# A minibinder against Haemophilus LigA, substitution by substitution

The target is the NAD-dependent DNA ligase LigA from Haemophilus, represented by this sequence: MGEATALNLANHFKTLDALKDANLEELQQVPDVGEVVANRIFIFWREAHNVAVVEDLIAQGVHWETVEVKEASENLFKDKTVVLTGTLTQMGRNEAKALLQQLGAKVSGSVSSKTDFVIAGDAAGSKLAKAQELNITVLTEEEFLAQITR

The starting design is a helical minibinder of 92 residues: SEKLKKIFELLWELVKNEIESYKAAFKAAGDDDEDEEELDEIEDEARDALEEILKKAPDGRFLLAFLVFLIGGGIDPREYLRLIRRFAKRAQ

Computed backbone of the complex, before any changes:
């Protein structure tokens, strides 16, 4: 199974619970997933040891960023211009950018009068100062996470 | 780093079990000693690639896709290693 197929499965099912509960027909609806790959995935979840390994990974804080963030109509960021600044501690910068784009936001590298939100991590510098000067709403990383999760 | 070490051990268990399955299949098919040595090298290189992935602290969507890849397995051990290395190159 290639990387593209793995991404297609992840995007289609969105959560490990959905993948675990999928039948062979549902698995094969995913592009490039044939009977062999579908059977391997199906059998994986039928062994208690395999389930325990995955549950331990989740307990260690491996984040499963599903596409089940708030719908575009339910979030603050749709059609908004957002700037990320500083060091994020709970997710990667590219991850945060991808989530914002998925919610319908435009992620920009610089703060301007058109900026609607600044998300400030640790050691935020001149971009935070400029956001405060322009009266732009500033969210902490924790506040951002709270706005995007159900 | 203790948390990261534990995550590595869990992911390595999945990778190692898949490689051991390939080794067993090759032995049953009567393949020669050169294939077994290559599989040992593949195992060592897969371990290094997994360490590289985790050192880069990839995002959760990447890790989900990587876990789905591990669950689905590969067709043959060389392709499996190649794909793990591709994941390592694309980790942040």
């Amino acid at each position: 199974m290639g990387e593209a197929t793995a991404l297609n499965l992840a995007n289609h099912f969105k959560t490990l619970d959905a993948l675990k509960d999928a039948n062979l027909e549902e698995l094969q609806q995913v592009p490039d997933v044939g009977e062999v790959v579908a059977n391997r995935i199906f059998i994986f979840w039928r062994e208690a040891h395999n389930v325990a390994v995955v549950e331990d990974l989740i307990a260690q804080g491996v984040h499963w960023e599903t596409v089940e963030v708030k719908e575009a109509s339910e979030n603050l960021f749709k059609d908004k211009t957002v700037v990320l600044t500083g060091t994020l501690t709970q997710m990667g910068r590219n991850e945060a950018k991808a989530l914002l784009q998925q919610l319908g936001a435009k992620v920009s590298g610089s703060v301007s009068s058109k900026t609607d939100f600044v998300i400030a991590g640790d050691a935020a510098g001149s971009k935070l100062a400029k956001a405060q000067e322009l009266n732009i709403t500033v969210l902490t990383e924790e506040e951002f996470l709270a706005q995007i999760t159900r | 780093s203790e948390k990261l070490k534990k995550i590595f051990e869990l992911l390595w268990e999945l990778v190692k079990n898949e490689i051991e399955s390939y080794k067993a299949a090759f032995k049953a098919a009567g393949d020669d000693d050169e294939d077994e040595e290559e599989l040992d090298e593949i195992e060592d290189e897969a371990r290094d690639a997994l360490e590289e992935i985790l050192k880069k602290a990839p995002d959760g969507r990447f890790l989900l896709a990587f876990l789905v890849f591990l669950i689905g397995g590969g067709i043959d051990p060389r392709e499996y290693l190649r794909l793990i290395r591709r994941f390592a190159k694309r980790a942040q």

The site is largely helical, with a hydrophobic middle and a polar rim. From binder helix 1, I7, L10, L11 and L14 cover target F44, V53, L57 and V62. From helix 3, L64, L67, V68 and I71 meet a patch including target L9, L16, I41 and W64. At the rim, binder E18 pairs with target R40, and binder R90 with target E3.

None of these binders has been made or tested, so structures and outcomes alike are computed.

## Trial 1

Taken together, K6R, G60S and A65I appear to disfavor predicted binding. In the starting design, binder K6 rests on target Q60, G60 grazes target H63 and W64, and A65 lies against target L7. The variant cannot be placed reliably, so crowding by the branched isoleucine is only a guess. The starting design remains the current lead.

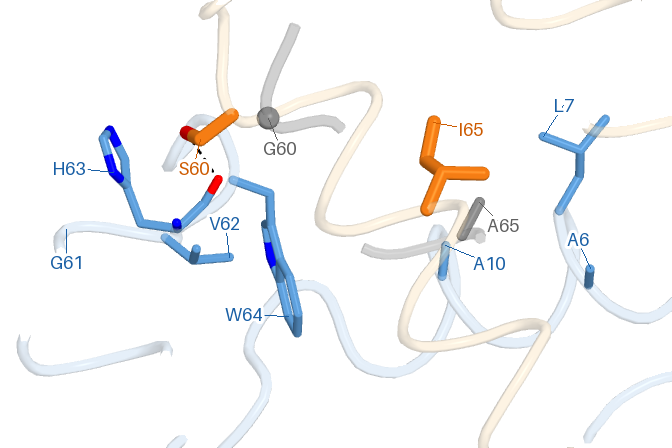
A65I and G60S near target L7, H63 and W64, with old side chains gray, new ones orange and target residues blue. Here and below, any dashes link polar atoms that lie close in one sampled model; a bond that most other predictions lack is treated as absent in the text.

## Trial 2

With E13R, D59R and L64M, predicted affinity rises, and this becomes the current lead. Binder M64 keeps the leucine's contacts with target L16 and W64 and exchanges target A10 for T15. Binder R13 gives up a hydrogen bond to target H49, while loop position 59 has no steady partner before or after. The flexible methionine may fit better, but its contribution is not isolated.

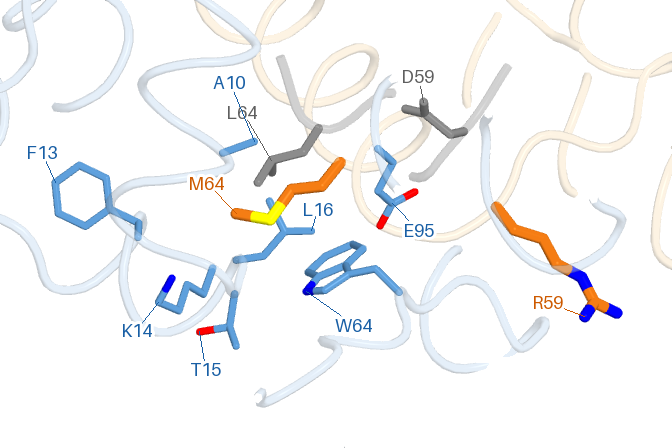
L64M and D59R, with target T15, L16, W64 and E95.

## Trial 3

Introducing K6R and I75P is predicted to raise binding, and both are carried forward. Binder R6 still lies on target Q60 and adds a salt bridge to target D56, although binder R61 loses a hydrogen bond to target N11. Position 75 makes no steady contact either way. The new charge pair is a plausible cause, as is stiffening of the loop by proline.

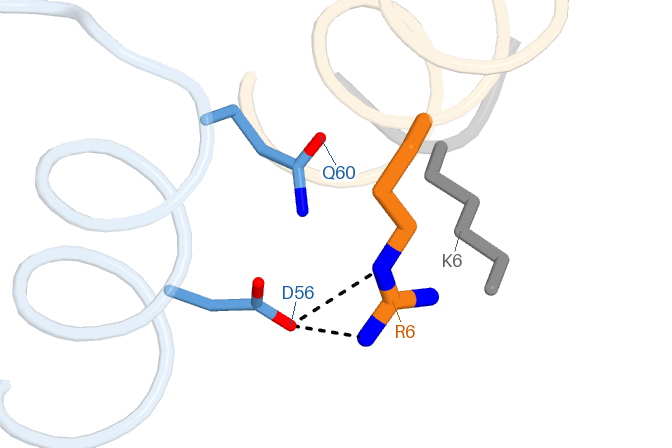
K6R beside target D56 and Q60.

## Trial 4

Should E18R and V68L be adopted, the target is expected to be held far more weakly. E18R replaces the salt bridge to target R40 with neighbouring positive charges. The larger L68 reaches target A10 and L19, while binder M64 and L67 both lose target L16. Repulsion and disturbed packing could each contribute.

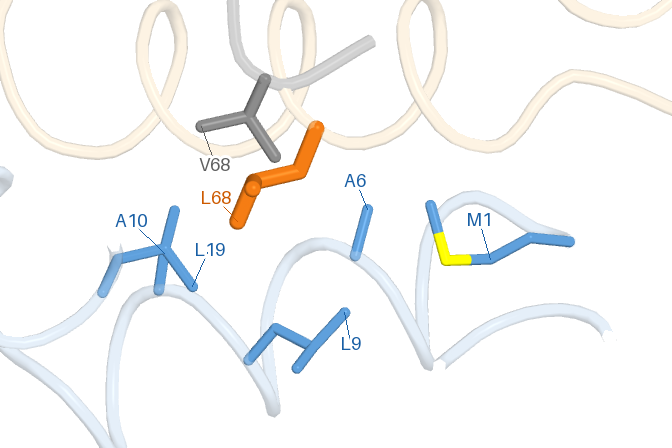
V68L among target A6, L9, A10 and L19.

## Trial 5

I7V, G60N and R61P mark a large predicted regression from the current lead. There, binder I7 contacts target Q60 and V62, G60 skims target H63, and R61 forms a salt bridge with target E95. The variant's position is uncertain, but valine shortens a packing side chain, and proline removes a charge while constraining the start of helix 3.

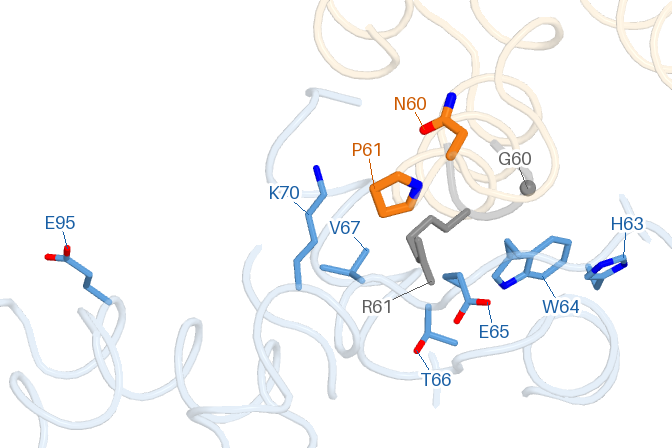
R61P and G60N, with target H63, E65 and E95.

## Trial 6

As a pair, K3R and G60N appear binding-neutral in the prediction, and neither is kept. Binder R3 adds a hydrogen bond to the backbone of target Q60, and N60 bonds to the backbone of target G61 while contacting H63 and E65. Such bonds may merely replace those made with water. The result suggests that I7V or R61P did the damage in trial 5.

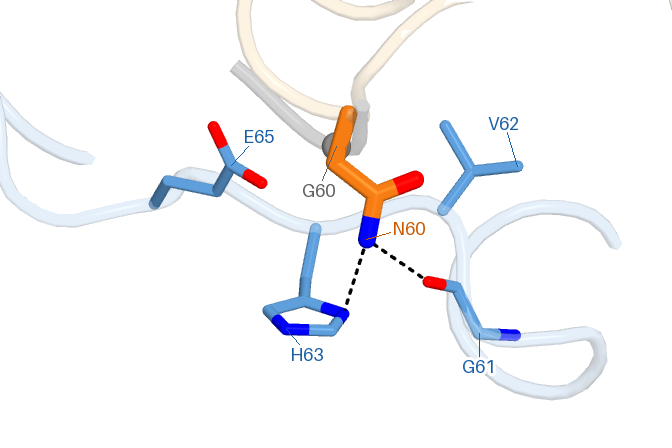
G60N beside target G61, H63 and E65.

## Trial 7

With L67R, F69Y and F87E, modelled affinity falls sharply, and no dependable complex emerges. In the current lead, these positions meet target L16 and L57, M1, and E3, respectively. Arginine would bring charge into a hydrophobic patch, and glutamate would face another acid, either of which could be costly.

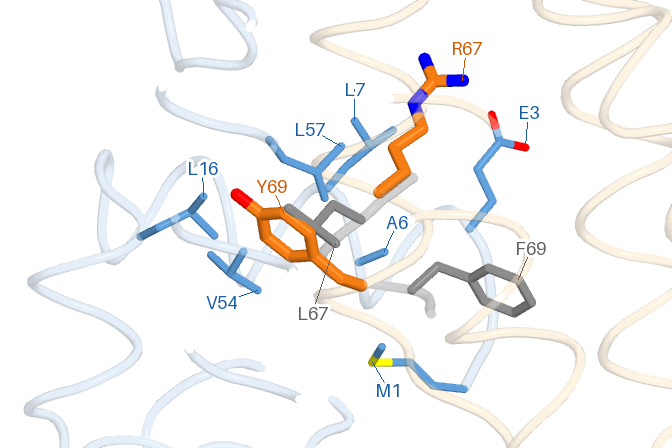
L67R and F69Y, with the variant laid onto the earlier design's pose, near target M1, L16 and L57.

## Trial 8

Introducing M64Y and I71D is predicted to lower binding greatly. In the current lead, M64 sits against target L16 and W64, and I71 against target I41, F44 and W45. The new contacts cannot be trusted, but burying aspartate among nonpolar groups is usually expensive, and the rigid tyrosine may not fit where methionine does.

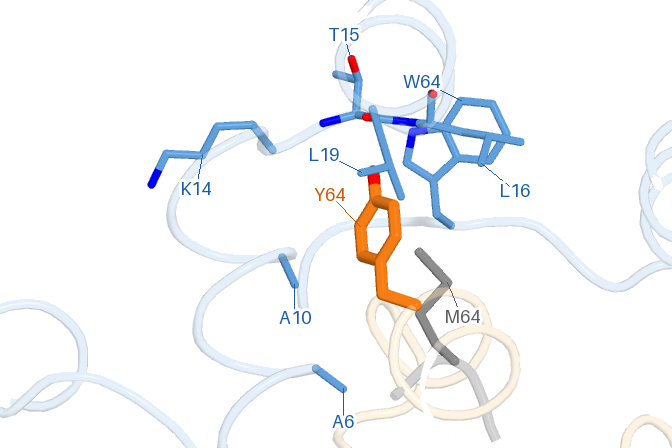
M64Y among target A10, L16, L19 and W64.

## Trial 9

Should K3N, E18D and R61F be adopted, the predicted hold on the target becomes much weaker. Binder N3 hydrogen-bonds to target Q60, but D18 loses target R40, presumably because it is too short. Binder F61 contacts target L7 and A10, giving up the arginine's bonds to target Q90 and E95. The lost salt bridges may outweigh the new packing.

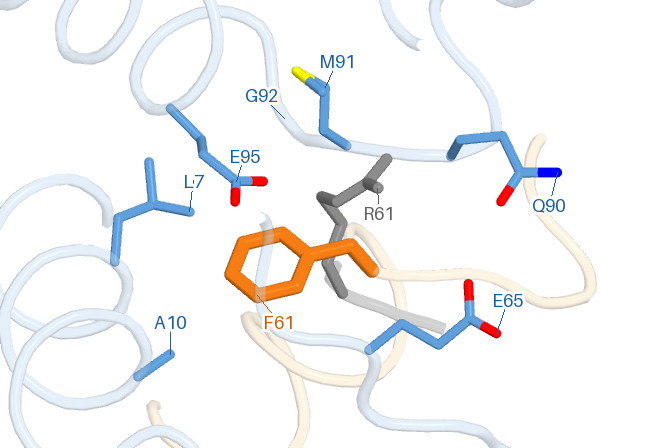
R61F, with target L7, A10, Q90 and E95.

## Trial 10

L14Q, N17P and L83A amount to a steep computed regression, with no well-defined binding mode. In the current lead, L14 covers target F44 and V53, N17 brushes target H49 and N50, and L83 meets target G2. Glutamine makes a hydrophobic contact polar, and proline probably distorts helix 1, so even a lightly engaged position could matter.

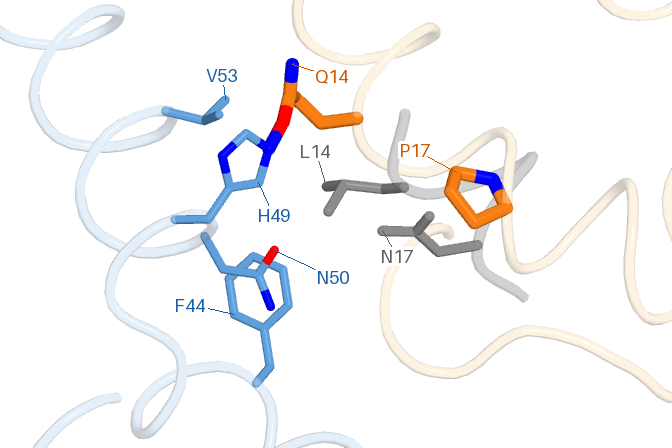
L14Q and N17P near target F44, H49, N50 and V53.

## Trial 11

Taken together, L10A, R13A and F69Y appear strongly to disfavor predicted binding, leaving the binder's placement unresolved. Binder L10 spans target V53, D56 and L57 in the current lead, whereas R13 only grazes V53 and F69 rests on target M1. Truncating the leucine is the obvious suspect, though F69Y also features in the poor result of trial 7.

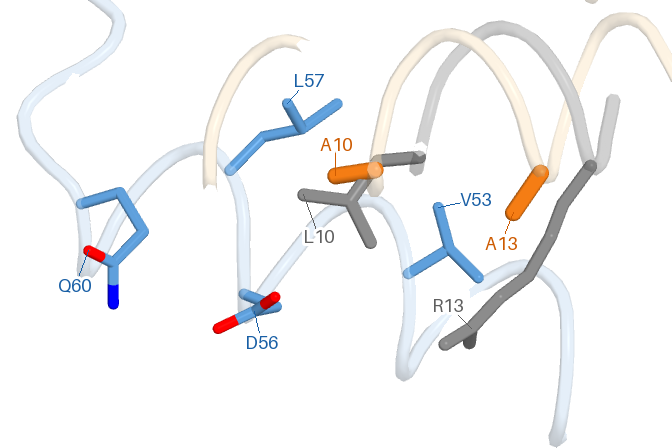
L10A and R13A opposite target V53, D56 and L57.

## Trial 12

With K3T, R6L and V68R, predicted affinity drops a long way, and the complex is poorly defined. Binder K3 and R6 both lean on target Q60 in the current lead, and leucine cannot keep the salt bridge to target D56. V68R also puts a long, charged side chain where valine fits against target A6 and L9, probably a poor match.

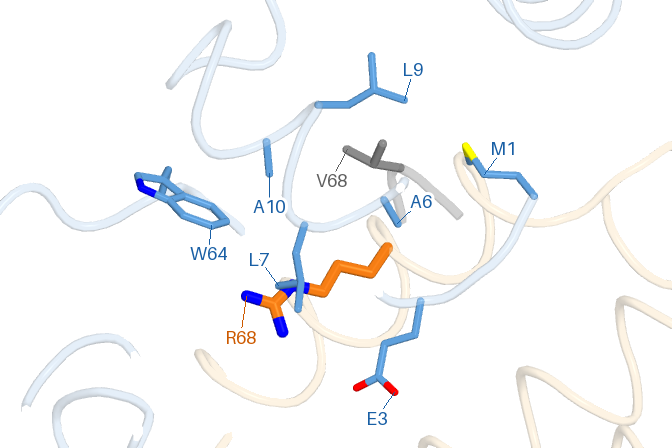
V68R, with the variant laid onto the earlier design's pose, near target A6, L9 and A10.

## Trial 13

Introducing K3R, V68K and F87E is expected to lower binding severely, again without a reliable structure. K3R is tolerated in trial 6, so suspicion falls on the other substitutions. Lysine would carry charge toward the nonpolar target A6 and L9, and glutamate would replace a ring lying against target E3.

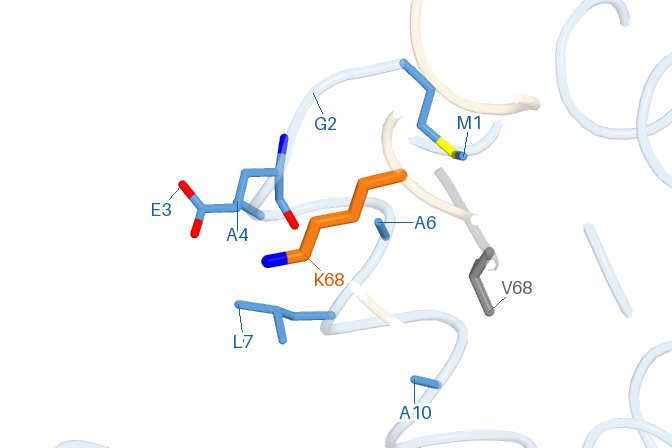
V68K, with the variant laid onto the earlier design's pose, near target M1, E3 and A6.

## Trial 14

Should R59Q, M64A and I71V be adopted, the target is predicted to be held much more loosely. In the current lead, R59 touches target Q90 and M91, while M64 and I71 cover the hydrophobic surface around target L16 and F44. The variant has no convincing placement, but its smaller side chains may leave that surface underfilled.

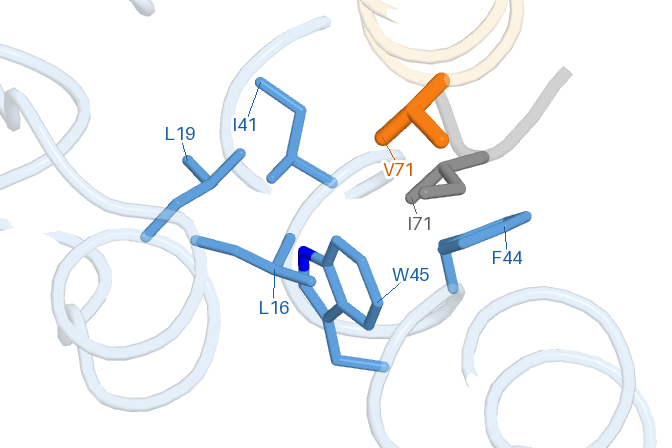
I71V beside target I41, F44 and W45.

## Trial 15

G60H, P75M and F87E register as a large predicted step back, with the interface unresolved. The loop positions contribute little direct contact in the current lead, though replacing glycine and proline could alter the backbone. Every variant containing F87E fares badly, which fits repulsion from target E3 without isolating it.

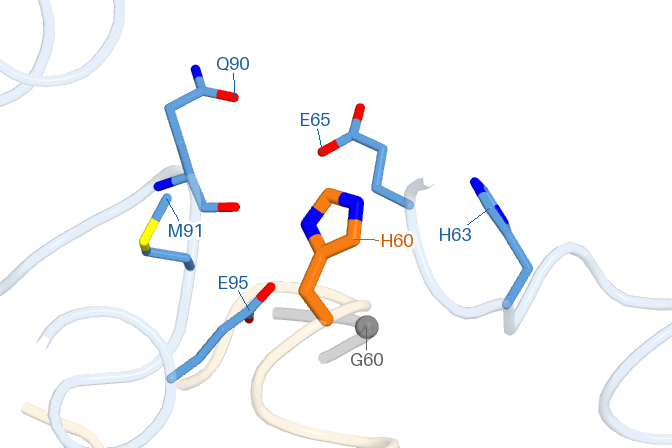
G60H, with target H63, E65 and E95.

## Trial 16

In combination, R6Q, L11N and L67K appear heavily to disfavor modelled binding. Glutamine cannot form the salt bridge to target D56, and the other substitutions replace leucines that converge on target L57 with polar side chains. There is no trustworthy complex to inspect, but lysine at binder position 67 plausibly poses the same problem as arginine.

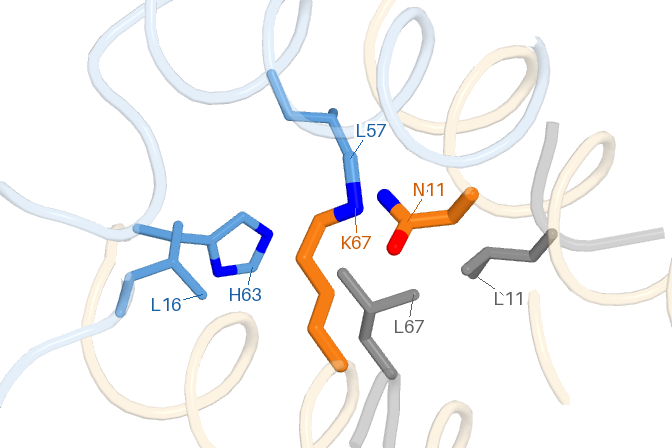
L67K and L11N near target L16, L57 and H63.

## Trial 17

With I7L, L11M and P75V, computed affinity falls. The binder shifts: its L7 meets target L57 in place of Q60 and V62, its M11 has no steady contact, and its V75 just reaches target M1. Binder L10 also trades target D56 and L57 for F44. Shape seems to matter along helix 1 even when hydrophobicity is conserved.

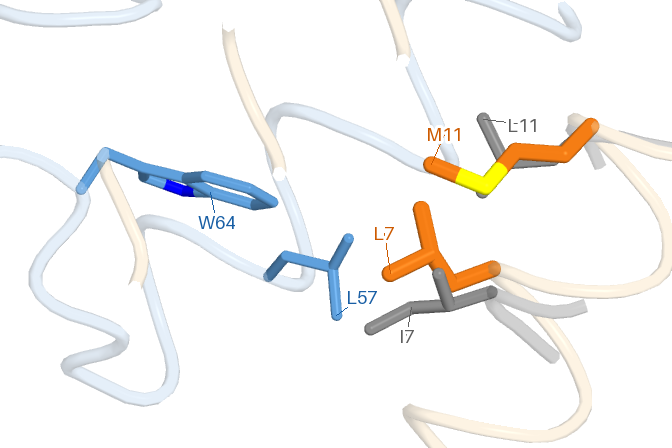
I7L and L11M, with the old binder laid onto the new pose, beside target L57 and W64.

## Trial 18

Introducing K3R, L11W and G74A is predicted to raise binding, and all are kept. Binder W11 retains target L57 and extends to W64, R3 bonds to the backbone of target Q60, and A74 brushes target M1.

The binder resettles, so that its G60 forms a backbone hydrogen bond with target H63 and its R61 leaves target E95 for A10 and N11. Binder L67 loses target L57, and I71 loses target W45. Since K3R brings no gain in trial 6, the broad tryptophan ring is an attractive explanation, though G74A may share the credit.

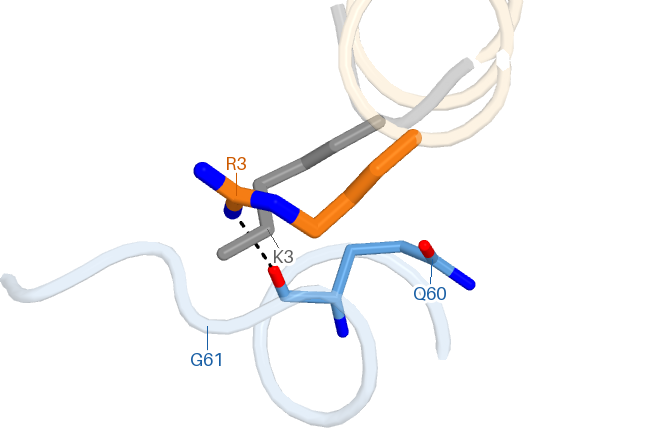
K3R beside target Q60 and G61.

## The final design and what the target favors

The best design comes from trial 18 and is predicted to bind far better than the start, with a confidently modelled interface. It carries K3R, K6R, L11W, E13R, D59R, L64M, G74A and I75P.

Its sequence is: SERLKRIFELWWRLVKNEIESYKAAFKAAGDDDEDEEELDEIEDEARDALEEILKKAPRGRFLMAFLVFLIGGAPDPREYLRLIRRFAKRAQ

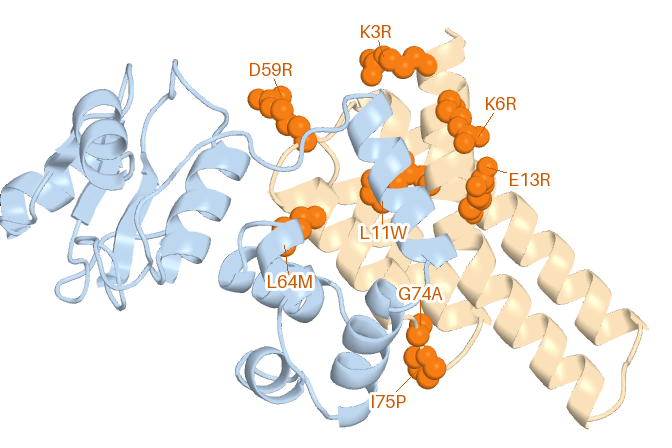
The final complex, with the target pale blue, the binder pale orange and side chains that differ from the start as orange spheres.

The predictions favor a closely fitted hydrophobic face built from binder helices 1 and 3. On helix 1, I7, L10, W11 and L14 cover target F44, V53, L57, V62 and W64, with room for a large aromatic at position 11. On helix 3, the favored set is a flexible M64 and an aliphatic L67 against target L16, small A65 and V68 against target A6, and I71 against target I41 and F44.

Around that face they favor complementary charges with enough reach: binder R6 for target D56, binder E18 for target R40, and binder R86 and R90 for target E3. Binder glycines 60, 72 and 73 add hydrogen bonds through their backbones.

Because the substitutions come in groups, any rule for one position is an inference. Still, the predictions argue against charged or polar side chains at binder positions 11, 14, 67, 68 and 71, against trimming positions 10, 64 and 71, and against proline within helix 1. They also discourage placing a positive charge opposite target R40 or a negative one opposite target E3.